# Side-chain replacements in a nanobody against a DUF2849 protein

The target is a DUF2849 domain-containing protein from Gammaproteobacteria.

Target sequence: MKKLLVIRNQNNHYLGRHGEWLDGSHVSALFRTEHRDAALNELFETNIRDFDLRGEILECEIDKHGYPVVELINPIAAVPDAMPATERAGGEALADDNTAT

Starting nanobody, numbered sequentially along the chain: QVQLQESGGGLVQAGDSLRLSCAASGRTFSTYYMGWFRQAPGKEREFVAASGSSTLYADSVKGRFTISRNNAKNTVYLQMNSLKPEDTAVYYCVAMELRPTPNPRIWRFHPYWGQGTQVTVSS

Structure prediction before any mutation:
Amino acid sequence: MKKLLVIRNQNNHYLGRHGEWLDGSHVSALFRTEHRDAALNELFETNIRDFDLRGEILECEIDKHGYPVVELINPIAAVPDAMPATERAGGEALADDNTAT
Amino acid sequence: QVQLQESGGGLVQAGDSLRLSCAASGRTFSTYYMGWFRQAPGKEREFVAASGSSTLYADSVKGRFTISRNNAKNTVYLQMNSLKPEDTAVYYCVAMELRPTPNPRIWRFHPYWGQGTQVTVSS
Repeated sequence: MKKLLVIRNQNNHYLGRHGEWLDGSHVSALFRTEHRDAALNELFETNIRDFDLRGEILECEIDKHGYPVVELINPIAAVPDAMPATERAGGEALADDNTAT
Repeated sequence: QVQLQESGGGLVQAGDSLRLSCAASGRTFSTYYMGWFRQAPGKEREFVAASGSSTLYADSVKGRFTISRNNAKNTVYLQMNSLKPEDTAVYYCVAMELRPTPNPRIWRFHPYWGQGTQVTVSS
């Protein structure tokens, strides 16, 4: 039986396909792989960008559409602002490794 | 559990080479990555190079620095050529271990840091 691997950080948020941290409410947006070496490489590259990351690799069941079954542990509050998270405009990030925690 | 011992730092002239070593002990050298970060006085710690399933370099060191590993010795090396005064920093070795947890479906990424070795490049 195949399992999917996903990456979760210390804030119980899941790594998205584009390097963002998500609560898991939209499972199609999550990074996932069947291969342990791919998951390890992705966690390693993410850790380079996020020095203080405390990450985990999780085996998940697969739903009937091929997406990972994950828990919604730490919901992200709905934000009407769709501001891109590129090189951060500064507001959220500096003291806010908390948001990733 | 994992202990990291850096060596090879020192005072050199611009244009010189140095080779840093970092030996890991205490646990089996396995599938986790090893690498190097550096920190100059008054600056944030920055990534230098890492060796895992692939090899990565900061842009500022590409072509001058080479990372390599000897898994039999649990050691990672950083060959630093064409050194510049801006390479002056404390160089920290990092190793990342993947550990199982009581839940067999979860593996935790566990970082270990060395004490650092000083590299000083005079002009």

All structures and binding outcomes here come from computation, and none has been measured.

## Round 1: F109Q

Q: Is F109Q predicted to enhance affinity, reduce it or leave it unchanged?

A: Enhance it. The binder's Phe109, in CDR3, packs against target Leu43 and Asn47 and forms a backbone hydrogen bond with Gly55. Glutamine keeps the Leu43 contact and that bond, while its amide adds hydrogen bonds to Asn47 and the Gly55 backbone. It probably satisfies polar groups that a phenyl ring cannot. This variant becomes the reference, the design each following replacement is made in and compared with.

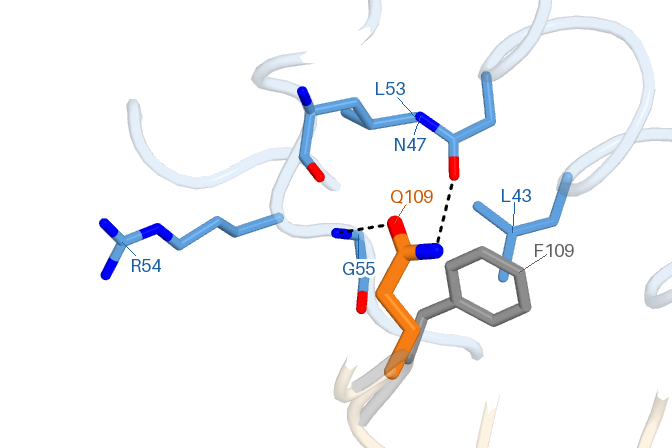
F109Q beside target Leu43, Asn47 and Gly55, with the old side chain gray, the new one orange and target residues blue. In every panel, a dashed line is a polar contact in that particular model; the text counts only contacts that most of the models share.

## Round 2: Y33P, S53L and R99Q

Q: Are Y33P, S53L and R99Q together favourable or unfavourable for predicted binding?

A: Strongly favourable. In CDR1, Pro33 keeps tyrosine's contact with target Phe44 and adds Leu40. In CDR2, Leu53 packs against target Ala38 and Asn41, hydrogen-bonding to Asn41 through its backbone. CDR3 position 99 has no lasting contact either way. Broader nonpolar coverage of the target helix may explain the gain, though no single replacement can be credited. All three enter the reference.

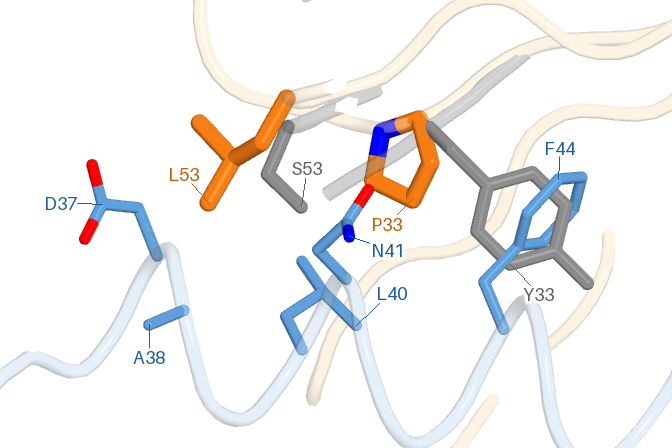
S53L and Y33P near target Ala38, Leu40, Asn41 and Phe44, with the old binder superimposed on the new pose.

## Round 3: Q109F

Q: Is modelled binding diminished in the Q109F variant?

A: Yes, greatly. Phenylalanine reaches target Leu40 and Phe44 but gives up glutamine's hydrogen bonds to Asn47 and the backbone of Leu53 and Gly55. The binder's Met96 also loses target Leu40 and Asn47. Extra hydrophobic contact apparently cannot repay these losses, and Gln109 stays.

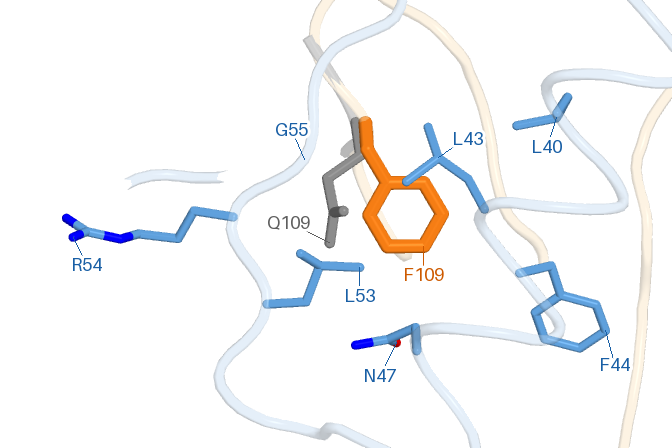
Q109F among target Leu40, Leu43, Phe44, Asn47 and Gly55.

## Round 4: M34S, S54N and Q109F

Q: Do M34S, S54N and Q109F reduce the binder's predicted affinity?

A: Yes, it seems to fall steeply. CDR1 position 34 only grazes target Phe44 with either residue, and Asn54 in CDR2 keeps serine's hydrogen bond to target Glu45. Phe109 repeats the losses of round 3, which could account for the whole drop. None is kept.

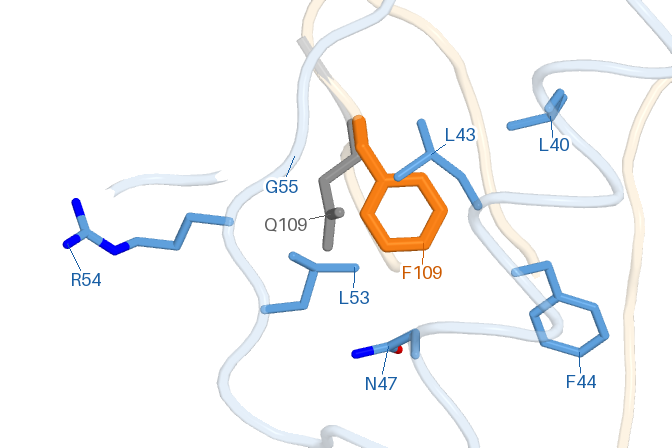
Q109F with target Leu43, Asn47, Leu53 and Gly55.

## Round 5: Y32R, L98I and R108L

Q: Is the combination of Y32R, L98I and R108L predicted to be affinity-enhancing, affinity-reducing or neutral?

A: Strongly affinity-reducing. In the reference's CDR3, Leu98 packs against target Arg36, Leu40 and Ile57, and Arg108 forms a salt bridge with target Glu56. Tyr32, in CDR1, has no stable contact. The variant cannot be placed reliably on the target, so its contacts are unknown. Lost charge pairing and altered shape are plausible causes, and the reference stands.

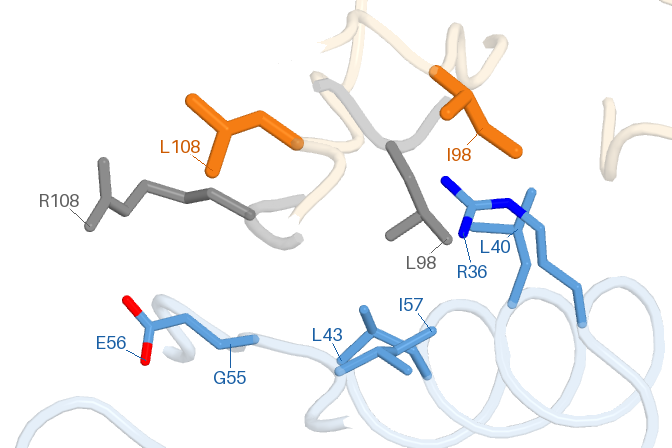
L98I and R108L near target Arg36, Leu40, Glu56 and Ile57, with the variant overlaid on the earlier design's pose.

## Round 6: M96I

Q: Is M96I favourable or unfavourable for computed binding?

A: Very unfavourable. The binder's Met96, in CDR3, lies against target Leu40, Phe44 and Asn47, whereas isoleucine touches only Phe44. Both are hydrophobic, so methionine's length and flexibility are the likely advantage. Met96 stays.

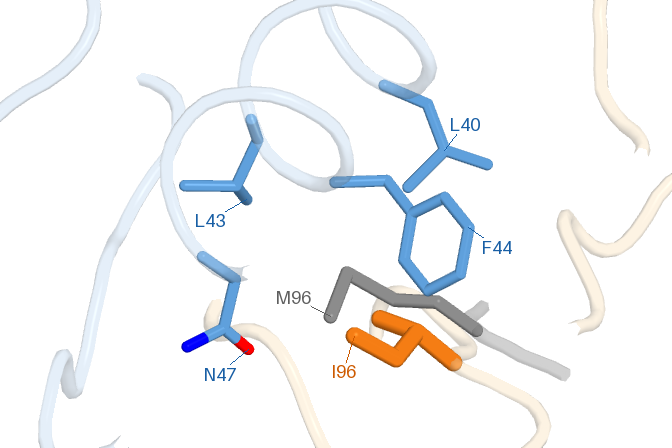
M96I facing target Leu40, Phe44 and Asn47.

## Round 7: P33L, R108N and Q109N

Q: Is predicted binding diminished with P33L, R108N and Q109N?

A: Yes, severely. The binder's Leu33 keeps proline's contacts and adds target Asn41, but Asn108 loses the salt bridge to target Glu56. Asn109, shorter than glutamine, still bonds to target Asn47, yet its side chain no longer bonds to the Leu53 and Gly55 backbone. The blame cannot be divided, and none is kept.

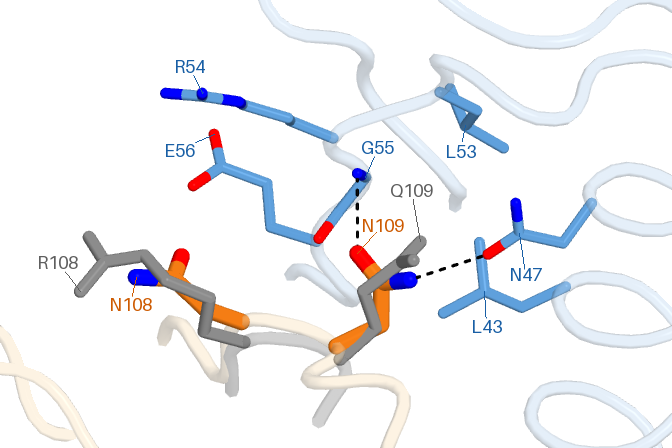
Q109N and R108N beside target Asn47, Leu53, Gly55 and Glu56.

## Round 8: A50I

Q: Does A50I reduce modelled affinity?

A: Yes, it seems to decrease. Alanine and isoleucine at this CDR2 position both pack against target Phe44, but the binder's Met96 loses target Asn47. The added bulk finds no new partner and may disturb nearby packing. Ala50 stays.

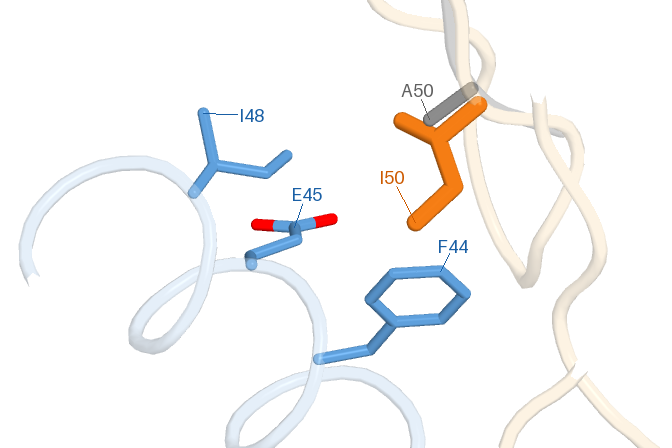
A50I near target Phe44, Glu45 and Ile48.

## Round 9: M96N

Q: Is M96N expected to enhance affinity, reduce it or be neutral?

A: Reduce it sharply. Like isoleucine, asparagine retains only target Phe44, and the binder's Gln109 also loses its hold on target Leu53 and Arg54. A nonpolar and a polar substitute both fall short, suggesting that reach matters. The reference keeps Met96.

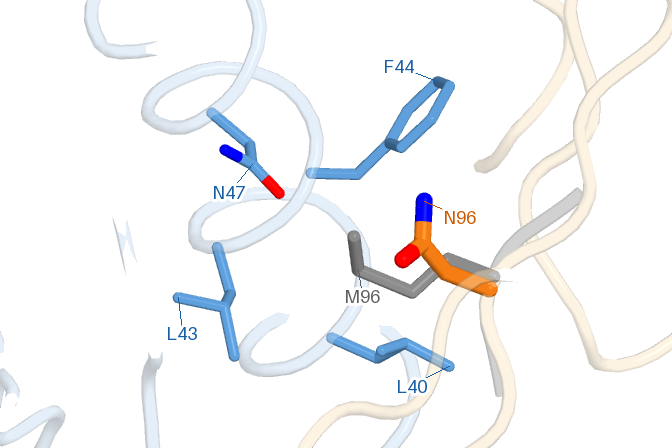
M96N with target Leu40, Leu43, Phe44 and Asn47.

## Round 10: R105I

Q: Is R105I favourable or unfavourable for predicted binding?

A: Highly unfavourable. The binder's Arg105, in CDR3, pairs backbone to backbone with target Glu59 and forms a salt bridge with Glu61. Isoleucine loses both and rests against Glu56, while the binder's Pro33 and Leu53 lose helix contacts. Positive charge probably helps anchor the loop on this acidic stretch. Arg105 stays.

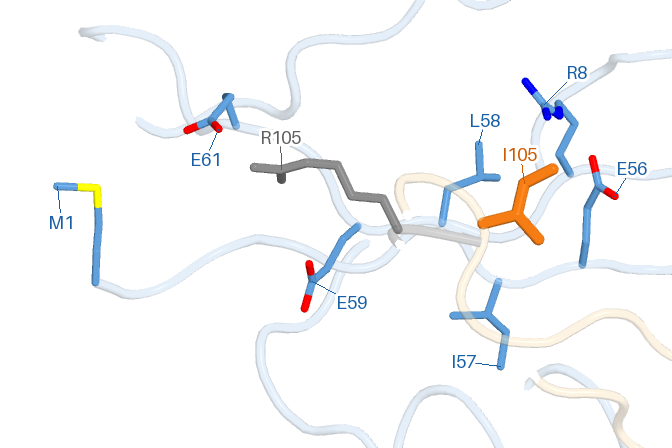
R105I beside target Glu56, Glu59 and Glu61.

## Round 11: P33R

Q: Is computed binding diminished in the P33R variant?

A: Yes, greatly. Arginine keeps target Phe44 and hydrogen-bonds to Asn41, but both it and the binder's Met96 lack the reference's contacts with target Leu40. A long, charged side chain seems poorly suited to this hydrophobic patch, so Pro33 remains.

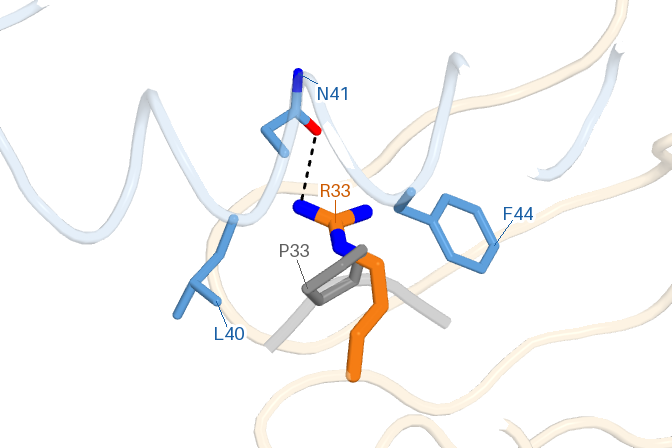
P33R facing target Leu40, Asn41 and Phe44.

## Round 12: Y32N

Q: Does Y32N reduce predicted affinity?

A: No, it seems steady. The binder's Tyr32 has no persistent contact, and asparagine only brushes target Leu40, so there appears to be little to gain or lose. The reference is unchanged.

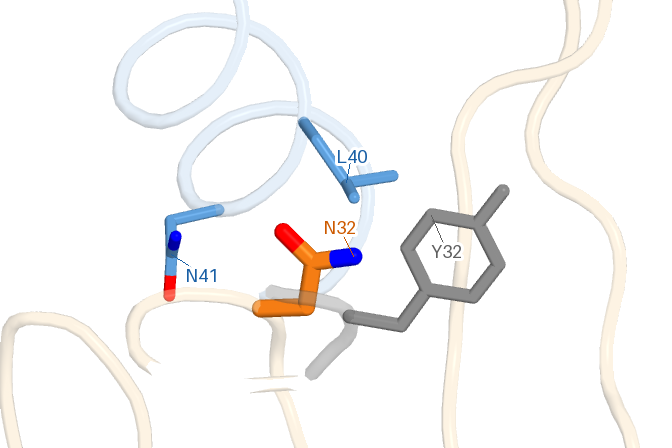
Y32N near target Leu40 and Asn41.

## Round 13: S54G

Q: Is S54G modelled as affinity-enhancing, affinity-reducing or neutral?

A: About neutral. Glycine removes the hydrogen bond from the binder's Ser54 to target Glu45. That bond evidently adds little, perhaps because water can replace it. The reference retains Ser54.

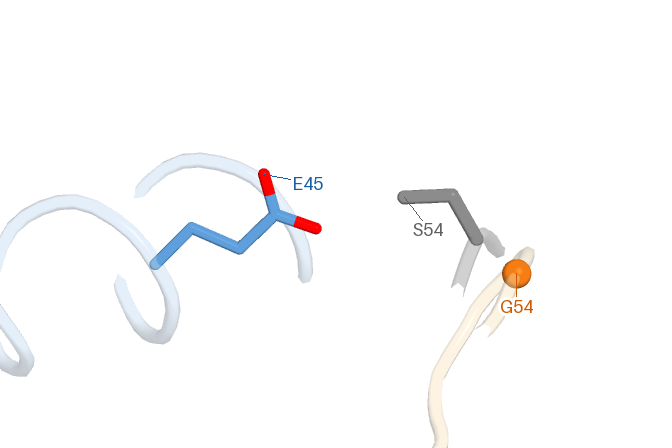
S54G beside target Glu45.

## Round 14: Y32F, A50V and L98G

Q: Are Y32F, A50V and L98G together favourable or unfavourable for predicted binding?

A: Strongly unfavourable. No dependable pose emerges, so new contacts cannot be assigned. Glycine removes the binder side chain that meets target Arg36, Leu40 and Ile57, and valine adds bulk where Ala50 meets target Phe44. Either could matter more than the hydroxyl lost at position 32. None is kept.

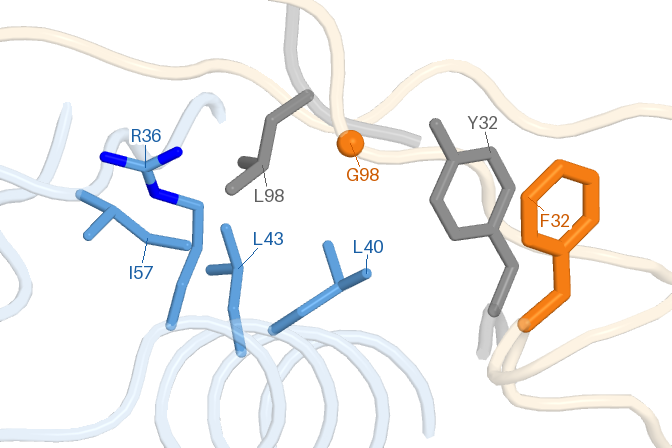
L98G and Y32F with target Arg36, Leu40, Leu43 and Ile57.

## Round 15: P111K

Q: Is modelled binding diminished in the P111K variant?

A: No, it is enhanced. The binder's Pro111, in CDR3, has no regular contact. Lysine packs against target Asn47 and hydrogen-bonds to it and to the Phe51 backbone. Its long chain and terminal amine seem to reach acceptors that proline cannot use. Lys111 joins the reference.

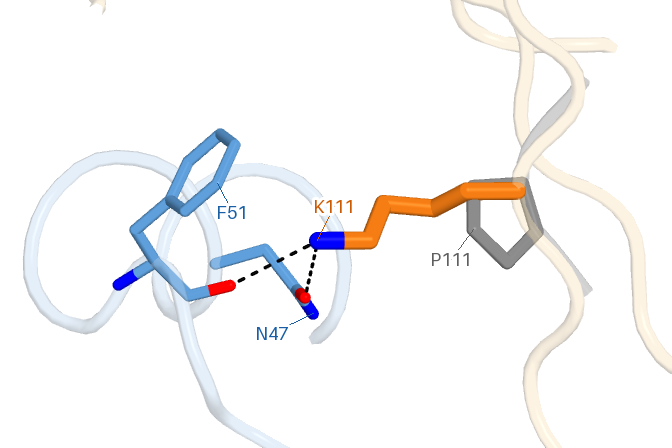
P111K beside target Asn47 and Phe51.

## Round 16: L98P

Q: Does L98P reduce predicted affinity?

A: Yes, it seems to drop sharply. Proline keeps target Leu40 but loses Arg36 and Ile57, and the binder's Met96 and Gln109 also shed contacts, despite gains at Ala50 and Ile106. Leucine probably bridges the target's helix and strand in a way the short, rigid ring cannot. Leu98 stays.

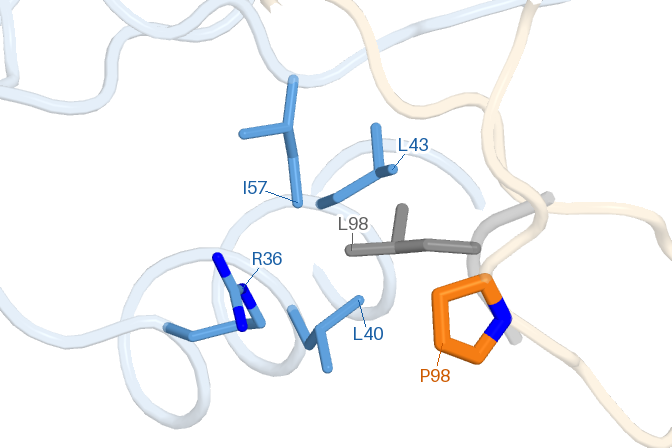
L98P among target Arg36, Leu40 and Ile57.

## Round 17: L53T, W107Q and Q109T

Q: Are L53T, W107Q and Q109T together predicted to enhance affinity, reduce it or be neutral?

A: Reduce it greatly. The binder's Thr53 holds target Asn41 but loses Ala38. In CDR3, Gln107 trades tryptophan's packing on target Arg36 for a hydrogen bond, keeping the backbone pairing with Ile57. Both Thr109 and Lys111 lack the reference's bonds to target Asn47. Any of these losses could contribute, and no replacement is kept.

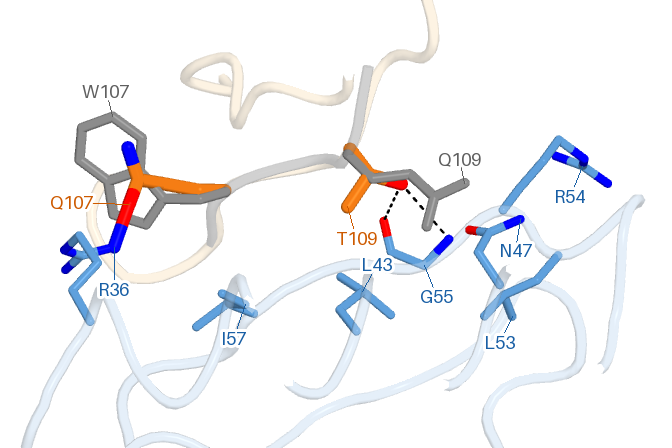
Q109T and W107Q near target Arg36, Asn47, Gly55 and Ile57.

## The final design

The best design comes from round 15 and carries Y33P, S53L, R99Q, F109Q and P111K. It is predicted to bind far better than the start, with a confidently modelled interface.

Final sequence: QVQLQESGGGLVQAGDSLRLSCAASGRTFSTYPMGWFRQAPGKEREFVAASGLSTLYADSVKGRFTISRNNAKNTVYLQMNSLKPEDTAVYYCVAMELQPTPNPRIWRQHKYWGQGTQVTVSS

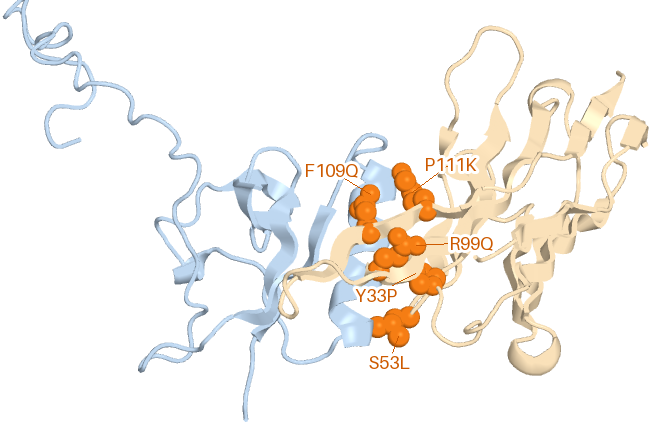
The whole final complex, with the target pale blue, the binder pale orange and side chains that differ from the start as orange spheres.

## What this target wants

The predictions favor close nonpolar packing on the target helix around Leu40, Leu43 and Phe44. The binder supplies compact Pro33, long, flexible Met96 and Leu98, which also reaches the strand at Ile57. Position 50 does better small, and Leu53 covers target Ala38 and Asn41, though it is never tested alone.

Along the target's strand, the binder's residues 105, 107 and 109 pair backbone to backbone with Glu59, Ile57 and Gly55. Arginine is favored at 105, and probably at 108, opposite target glutamates. Around target Asn47 and the following loop, the predictions favor long hydrogen-bond donors, namely Gln109 and Lys111. The binder's framework residues Phe37, Arg45, Phe47 and Trp113, never varied here, cover target Ile48 and Phe51.

Binder positions 32 and 54 tolerate at least some change. The predictions argue against phenylalanine at 109, shorter side chains at 96, proline at 98, arginine at 33, added bulk at 50 and trading the charge at 105 for a hydrophobe.